The target is a DUF1488 domain-containing protein from Burkholderiaceae: MTSKLSIHAAISADRASVSFVAFSREQAIQCNITRKALEQYFWAPVGASDERLLKALSDGYERISARVHRKFLAHPSTSIYLDVIDFSS

The starting binder is a nanobody (VHH): EVQLVESGGGVVQPGGSLRLSCAASGFTFSRYYLEWVRQAPGKGPEWVSSIVLLNDFKLYADSVKGRFTISRDNSKNTLYLQMNSLRPEDTALYYCARGKSGFGIIRPLDSDYSSQGTLVTVSS

Predicted complex (target, then binder):
Amino acid sequence: MTSKLSIHAAISADRASVSFVAFSREQAIQCNITRKALEQYFWAPVGASDERLLKALSDGYERISARVHRKFLAHPSTSIYLDVIDFSS
Amino acid sequence: EVQLVESGGGVVQPGGSLRLSCAASGFTFSRYYLEWVRQAPGKGPEWVSSIVLLNDFKLYADSVKGRFTISRDNSKNTLYLQMNSLRPEDTALYYCARGKSGFGIIRPLDSDYSSQGTLVTVSS
Repeated sequence: MTSKLSIHAAISADRASVSFVAFSREQAIQCNITRKALEQYFWAPVGASDERLLKALSDGYERISARVHRKFLAHPSTSIYLDVIDFSS
Repeated sequence: EVQLVESGGGVVQPGGSLRLSCAASGFTFSRYYLEWVRQAPGKGPEWVSSIVLLNDFKLYADSVKGRFTISRDNSKNTLYLQMNSLRPEDTALYYCARGKSGFGIIRPLDSDYSSQGTLVTVSS
């Protein structure tokens, strides 16, 4: 069994967001999710280390993937941004 | 039948170069992302690089950035990995893999088909 350790992701230079890549119909979609969203909705503690942020992204894969997909369907784009508003009920 | 067949492995000295090829058949090549994965003796698989074929978007593991280049030739349905400035720690079985179709976040080691692998040995 192969461990699902992480999504192909990078933390921004100002450490305020994490970038990753999605695809749809052979198109790459450059995605970013804010640190605030990961801290508020995905089990990253406030002030989380880079490792904890990346773990939160991986653990939240299903919800984050679904949100990217929904935003893409509403407004197809090569760039999608996720913030706390995207995960509020 | 989906097939991925790799070639180009061998023995090379540190600092040397190799070019790996992965010939694909049995699917619409341009509709997928493809990746290279390596597995060192006695270790688990390690993602190396991915390419989204339609728009040529490329990703690299930090350990290979600046040294390895992923590319493709759509007319030959072939994926390539140019490996430069090779180091002993690059020694591994290298294989190519096809990512799942449809919508998704690109994840390492989440493929539905892979080749059998070609051995790259970097030693003096």

The site spans a target strand (F20 to S24), neighbouring loops and a helix bearing target Y61, I64, S65 and H69. In the binder's CDR3, G104 and I106 form backbone hydrogen bonds with the strand, while I105 lies between strand and helix. Binder W47, L59 and P108 gather around target H8.

Numbering is sequential along each chain, not by an antibody scheme, and residues are the binder's unless marked as the target's. All structures and binding outcomes here are computed predictions, not measurements. Each round is compared with the reference, the best design up to that point.

Round 1 makes S30->G and E35->D in CDR1 and is predicted to impair binding. S30 has no stable contact in the reference, and E35 only grazes target H8. The variant cannot be placed reliably on the target. Such sparse contacts do not explain the loss, which may involve the binder's own shape.

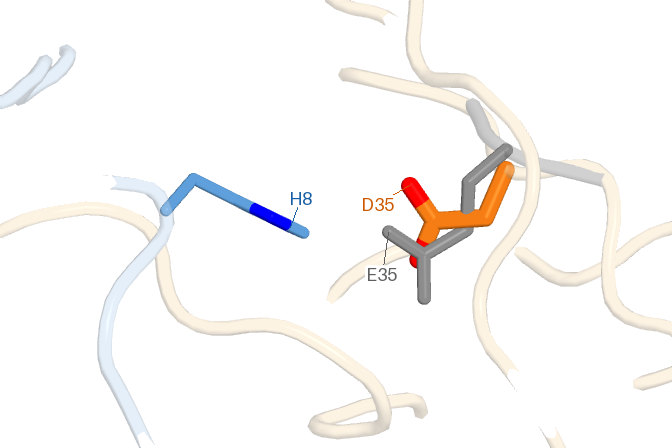
E35->D near target H8, overlaid on the reference pose, with the old side chain gray, the new one orange and target residues blue. These views use one predicted model apiece and draw its polar contacts as dashes; a bond that most other predictions lack is treated as absent in the text.

In round 2, S101->M with P108->W is predicted to be harmful. Within CDR3, S101 brushes target F23 and P108 rests against target H8. The variant has no dependable pose. Both swaps add bulk, and one removes proline's backbone constraint, so either could disturb the loop.

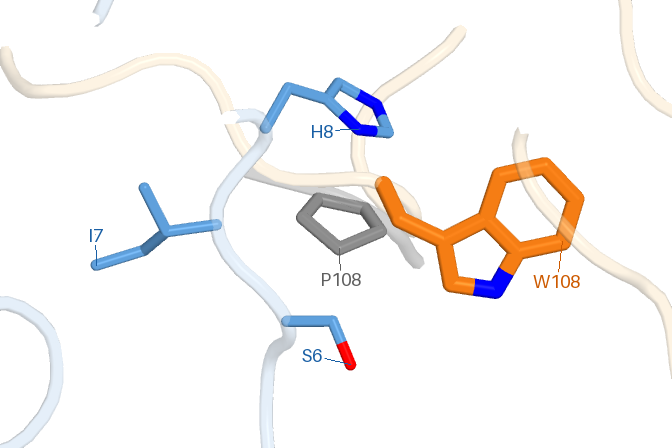
P108->W beside target S6, I7 and H8.

Round 3 pairs L54->N with K100->R and is predicted to be neutral, so the reference stays. In CDR2, N54 gives up leucine's faint touch on target Q27, while R100 in CDR3 grazes target F23 as lysine does. The pose shifts and D110 meets target L5, with no net gain.

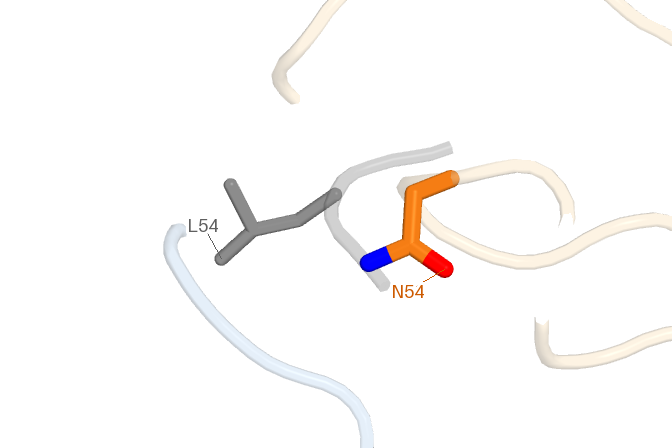
L54->N, with the old binder overlaid on the new pose and no target residue near enough to draw.

L34->M and F57->I, in round 4, are predicted to improve binding. Position 34 makes no lasting target contact with either side chain. In CDR2, F57 lies against target V21, whereas I57 meets target A28, and L53 gains contact with target Q27. The smaller branched side chain may fit these strands better, though an internal effect of M34 is also possible. Both swaps enter the reference.

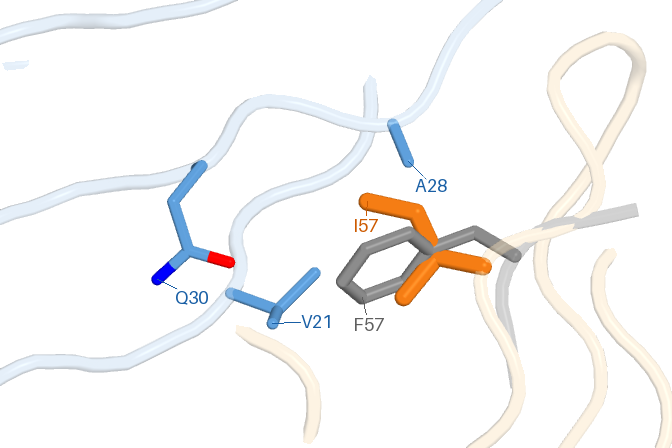
F57->I with target V21, A28 and Q30.

Round 5 introduces R31->D and I105->W, which are predicted to be deleterious. R31 only skims target R25; D31 forms a salt bridge with it but sits near the like charge of target E26. W105 keeps target F20, Y61 and I64 and reaches target L57, yet loses isoleucine's contacts with target I7 and S65. Charge repulsion or a poorer fit of the large ring could outweigh the gains.

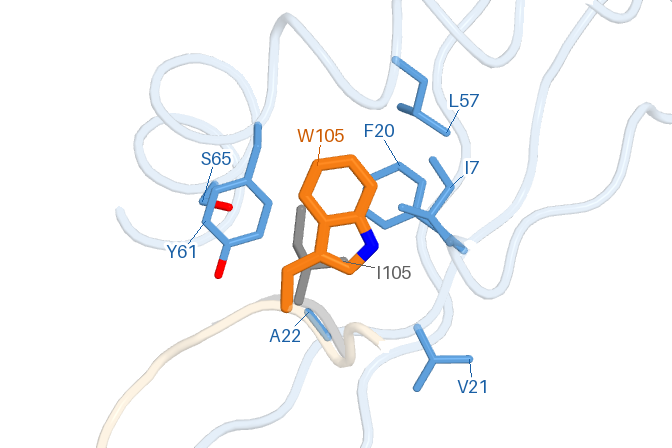
I105->W among target I7, F20, L57, Y61 and S65.

For round 6, L53->H with I105->E is predicted to impair binding severely. In the reference, L53 leans on target E26 and Q27, and I105 fills the largely nonpolar pocket between strand and helix. No reliable pose emerges. Burying a carboxylate in that pocket is a likely cost, although its effect cannot be separated from that of H53.

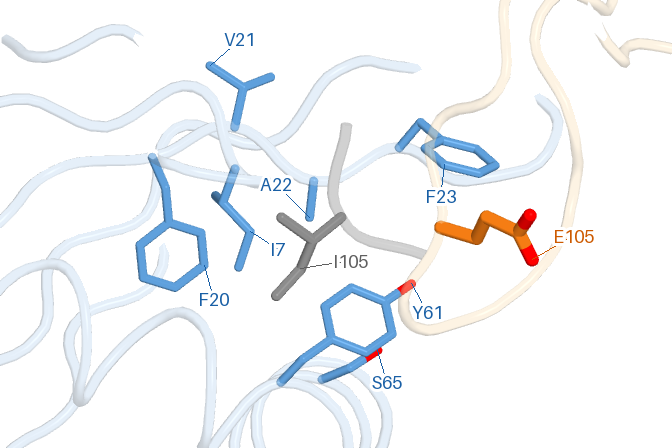
I105->E overlaid on the reference pose, near target I7, F20, Y61 and S65.

Round 7 combines L54->N with S111->Y and is predicted to be strongly beneficial. L54 lightly touches target E26, but N54 has no persistent contact, nor does either residue at CDR3 position 111. These contacts leave the gain unexplained. L54->N also appears in the neutral third round, but with a different partner and background, so Y111 cannot take sole credit. Both swaps are carried forward.

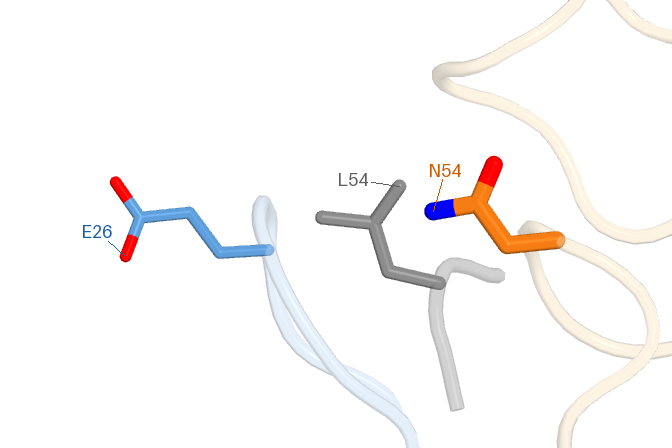
L54->N near target E26.

In round 8, F103->M and R107->E are predicted to be very harmful. The reference's F103 nestles among target F23, S24, I29, V68, H69 and F72, while R107 runs along target L5, S6, I7 and Y61. The variant's placement is uncertain. Losing the flat aromatic ring, or shortening residue 107 and reversing its charge, could loosen CDR3 from these surfaces.

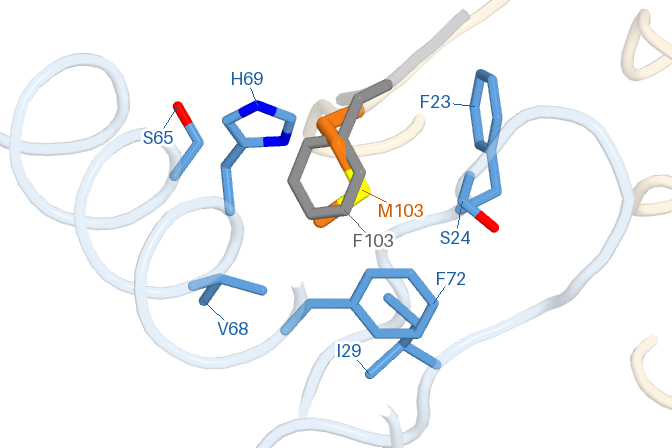
F103->M amid target F23, S24, I29, V68, H69 and F72.

Round 9, with L59->Y and S101->G, is predicted to impair binding greatly. L59, at the end of the CDR2 hairpin, spans target H8 and V21; Y59 retains only the histidine. G101 loses serine's slight touch on target F23. Although R31 gains target R25, G102 loses its backbone hydrogen bond to that residue, I57 leaves target A28 and K100 leaves target F23. A bulkier residue 59 or a more flexible CDR3 may unsettle the wider interface.

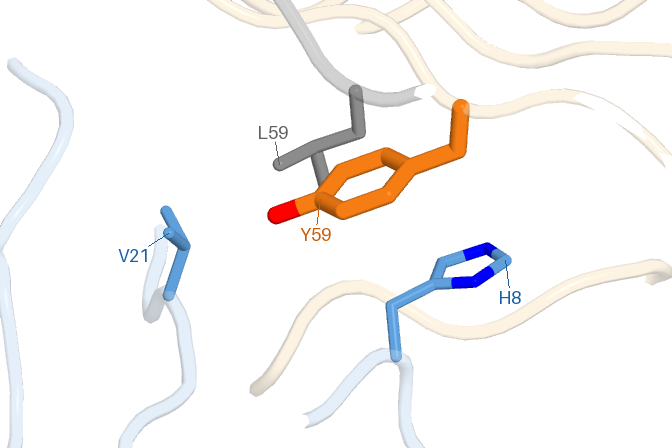
L59->Y beside target H8 and V21.

The round 10 swaps, L59->F and G104->A, are predicted to be strongly deleterious. F59 preserves contact with target H8 and V21, and A104 keeps the backbone hydrogen bond to target F23 while adding packing there. F103 gains target A22, but V52 and I57 part from target A28, and K100 from target F23. Extra volume at either position may displace neighbours even as local contacts survive.

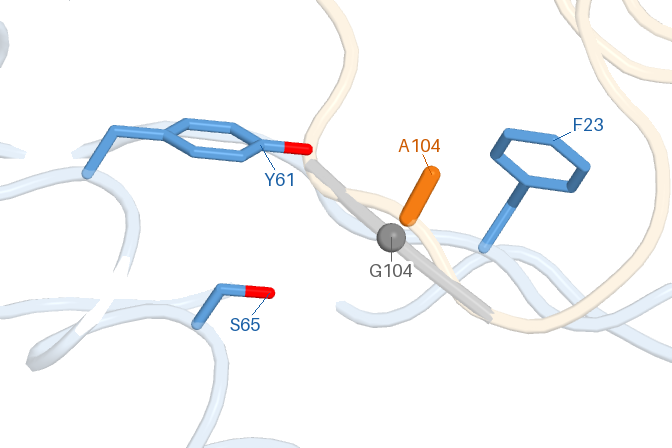
G104->A with target F23, Y61 and S65.

Round 11 makes I57->V and R107->L and is predicted to be highly harmful. I57 bridges target V21 and A28 in the reference, and R107 links the target's N-terminal loop to its helix. No trustworthy pose is obtained. Both replacements are shorter and may lack the necessary reach, and leucine also removes a positive charge.

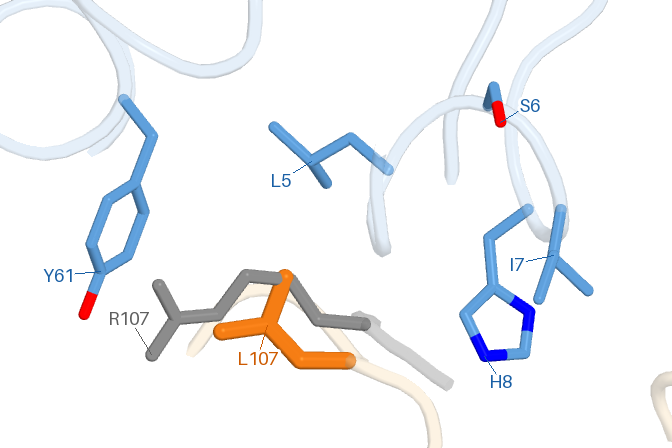
R107->L alongside target L5 to H8 and Y61.

In round 12, G104->Y with I106->Y is predicted to impair binding sharply. The backbone hydrogen bonds to target F23 and V21 persist, and the tyrosines add packing, Y104 on target F23 and Y106 on target H8. Elsewhere, R31 gains a salt bridge to target E26 and I105 a backbone hydrogen bond to target Y61. However, V52 trades target A28 for F23, L53 loses target Q27 and I57 loses target V21. The large rings may make their contacts at the expense of CDR2's fit.

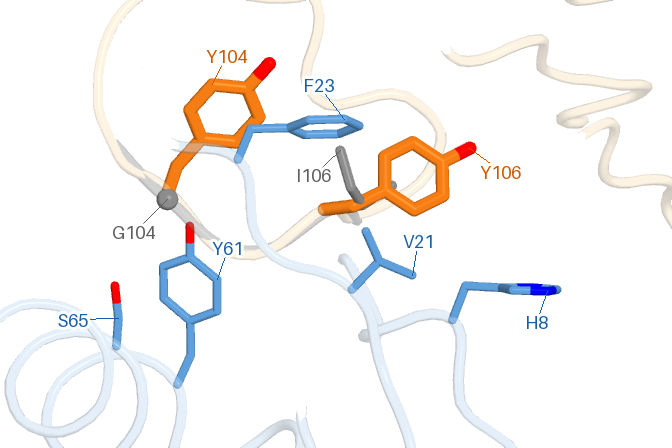
I106->Y and G104->Y with target H8, V21, F23, Y61 and S65.

Round 13 brings L53->F and P108->E, which are predicted to be helpful. F53 keeps leucine's contacts with target E26 and Q27 and extends to target F23. Like proline, E108 rests on target H8, but it also hydrogen bonds to it and pairs with the backbone of target S6, plausibly aided by the backbone NH that proline lacks. R31 gains packing on target E26 and I105 a backbone hydrogen bond to target Y61, while F103 loses target F23, I29 and V68. Either swap could supply the benefit, and both join the reference.

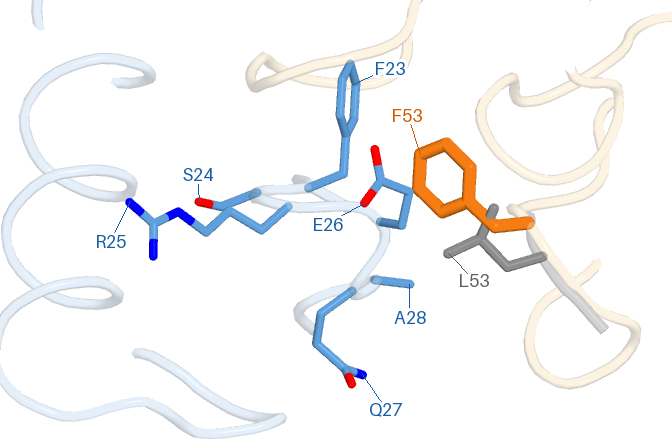
L53->F beside the target segment F23 to A28.

G104->Y and R107->Q, in round 14, are predicted to be severely deleterious. The reference's G104 bonds to the backbone of target F23, and R107 covers target L5 to I7 and Y61. The variant has no well-defined pose. Tyrosine may crowd the close backbone approach, while glutamine lacks arginine's length and charge.

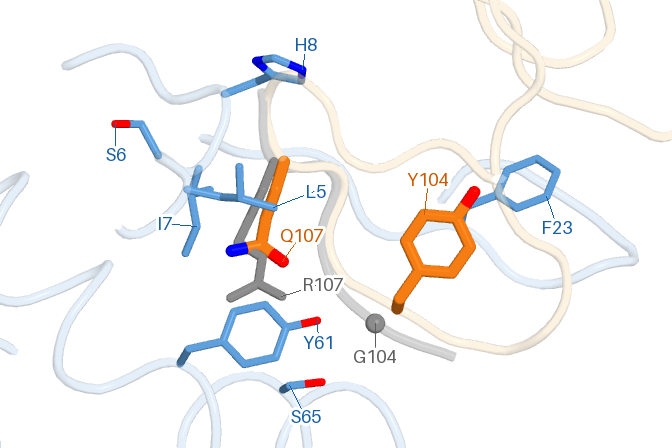
R107->Q and G104->Y with target L5 to H8, F23, Y61 and S65.

Round 15 couples F103->S with R107->H and is predicted to impair binding greatly. F103 now lies against target S24, S65 and H69, with R107 still spanning loop and helix. The new contacts cannot be assigned with confidence. Serine offers little packing surface, and the shorter, mostly neutral histidine is probably a poor substitute for arginine.

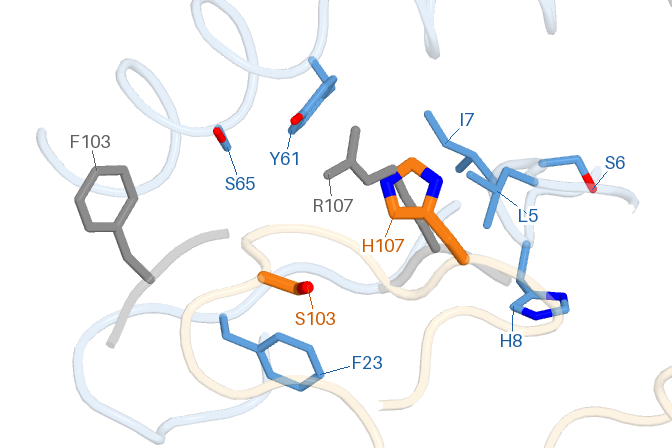
R107->H and F103->S near target L5 to H8, F23, Y61 and S65.

In round 16, G102->R with I105->V is predicted to be very harmful. R102 loses glycine's backbone hydrogen bond to target R25 and merely brushes target F23 and R25. V105 stays in the pocket but loses target I64 and the backbone hydrogen bond to target Y61. F103 regains target F23, which apparently cannot offset the lost bonds and the less completely filled pocket.

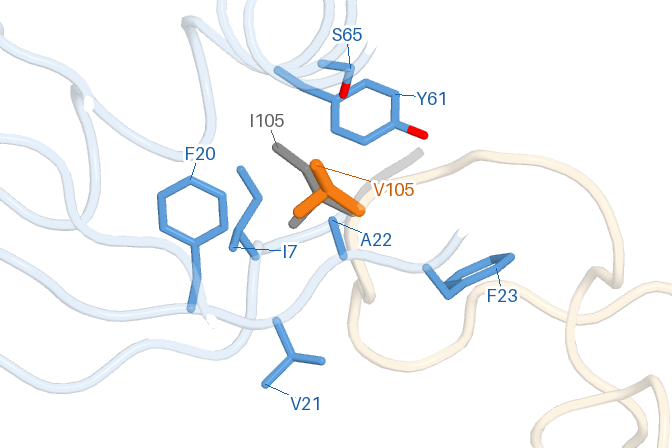
I105->V among target I7, F20, Y61 and S65.

Round 17 tests Y33->V and I106->L, and the pair is predicted to be deleterious. In CDR1, V33 still touches target F23, as tyrosine does. L106 keeps the backbone hydrogen bonds to target H8 and V21 and the packing on the latter, but loses target F23. Thinner coverage of that aromatic ring is a plausible cause.

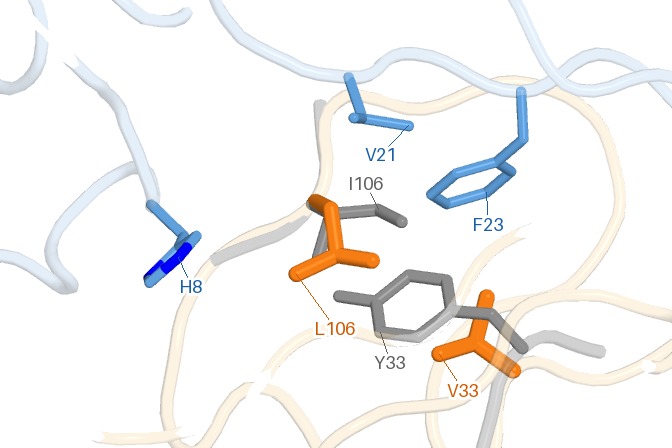
I106->L and Y33->V with target H8, V21 and F23.

For round 18, F103->L and D110->I are predicted to impair binding severely. F103 contacts target S24, S65 and H69 in the reference, while D110, further along CDR3, lies against target L5. The variant yields no reliable pose. Leucine may not reproduce the ring's fit, and removing aspartate may alter the loop's conformation.

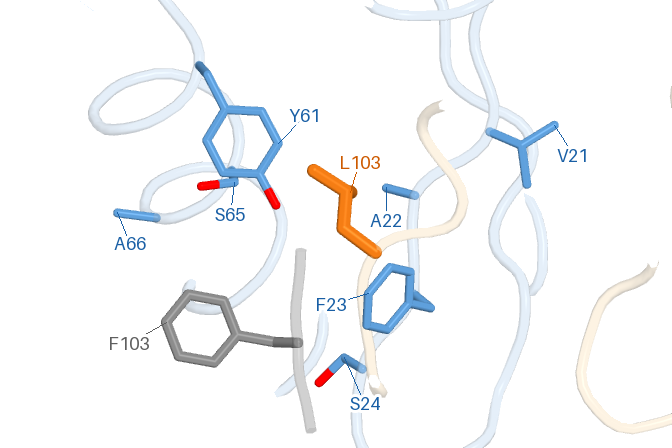
F103->L overlaid on the reference pose, near target V21 to S24, Y61, S65 and A66.

The best design overall comes from round 13 and is predicted to bind far better than the start, with a confidently modelled interface. It carries L34->M, L53->F, L54->N, F57->I, P108->E and S111->Y: EVQLVESGGGVVQPGGSLRLSCAASGFTFSRYYMEWVRQAPGKGPEWVSSIVFNNDIKLYADSVKGRFTISRDNSKNTLYLQMNSLRPEDTALYYCARGKSGFGIIRELDYDYSSQGTLVTVSS

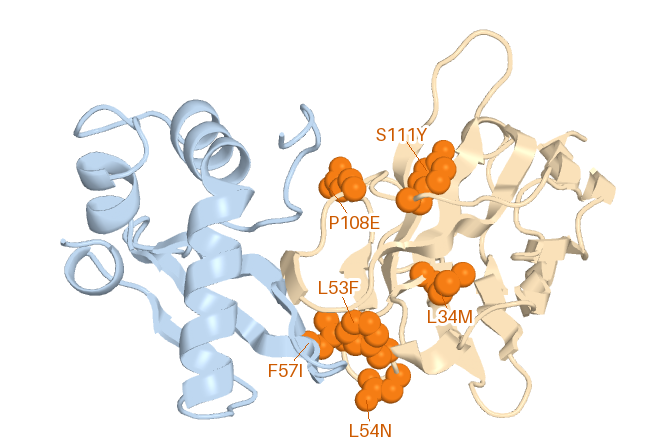
The whole final complex, with the target pale blue, the binder pale orange and side chains that differ from the start as orange spheres.

For this target, the predictions favor a CDR3 that pairs backbone to backbone with the site: G102 with target R25, G104 with target F23, I106 with target H8 and V21, and E108 with target S6. Since the swaps come in pairs, individual side-chain preferences are inferences. They point to glycine at 102 and 104, an aromatic ring at 103 against the helix, isoleucine at 105 for the nonpolar pocket and at 106 for the strand, a long cationic arginine at 107, and a hydrogen-bonding glutamate at 108.

Around that core, the predictions favor hydrophobic cover of target F23, V21 and A28 by Y33, V52, F53, I57 and L59. They also favor keeping N54 and Y111 together, although neither holds a stable target contact. They disfavor variants with added bulk at 102 or 104, aromatic rings at 59, a charged, larger or smaller residue at 105, or replacements for F103 and R107. Extra local contacts are not predicted to help where they accompany a poorer fit of CDR2 against the strands.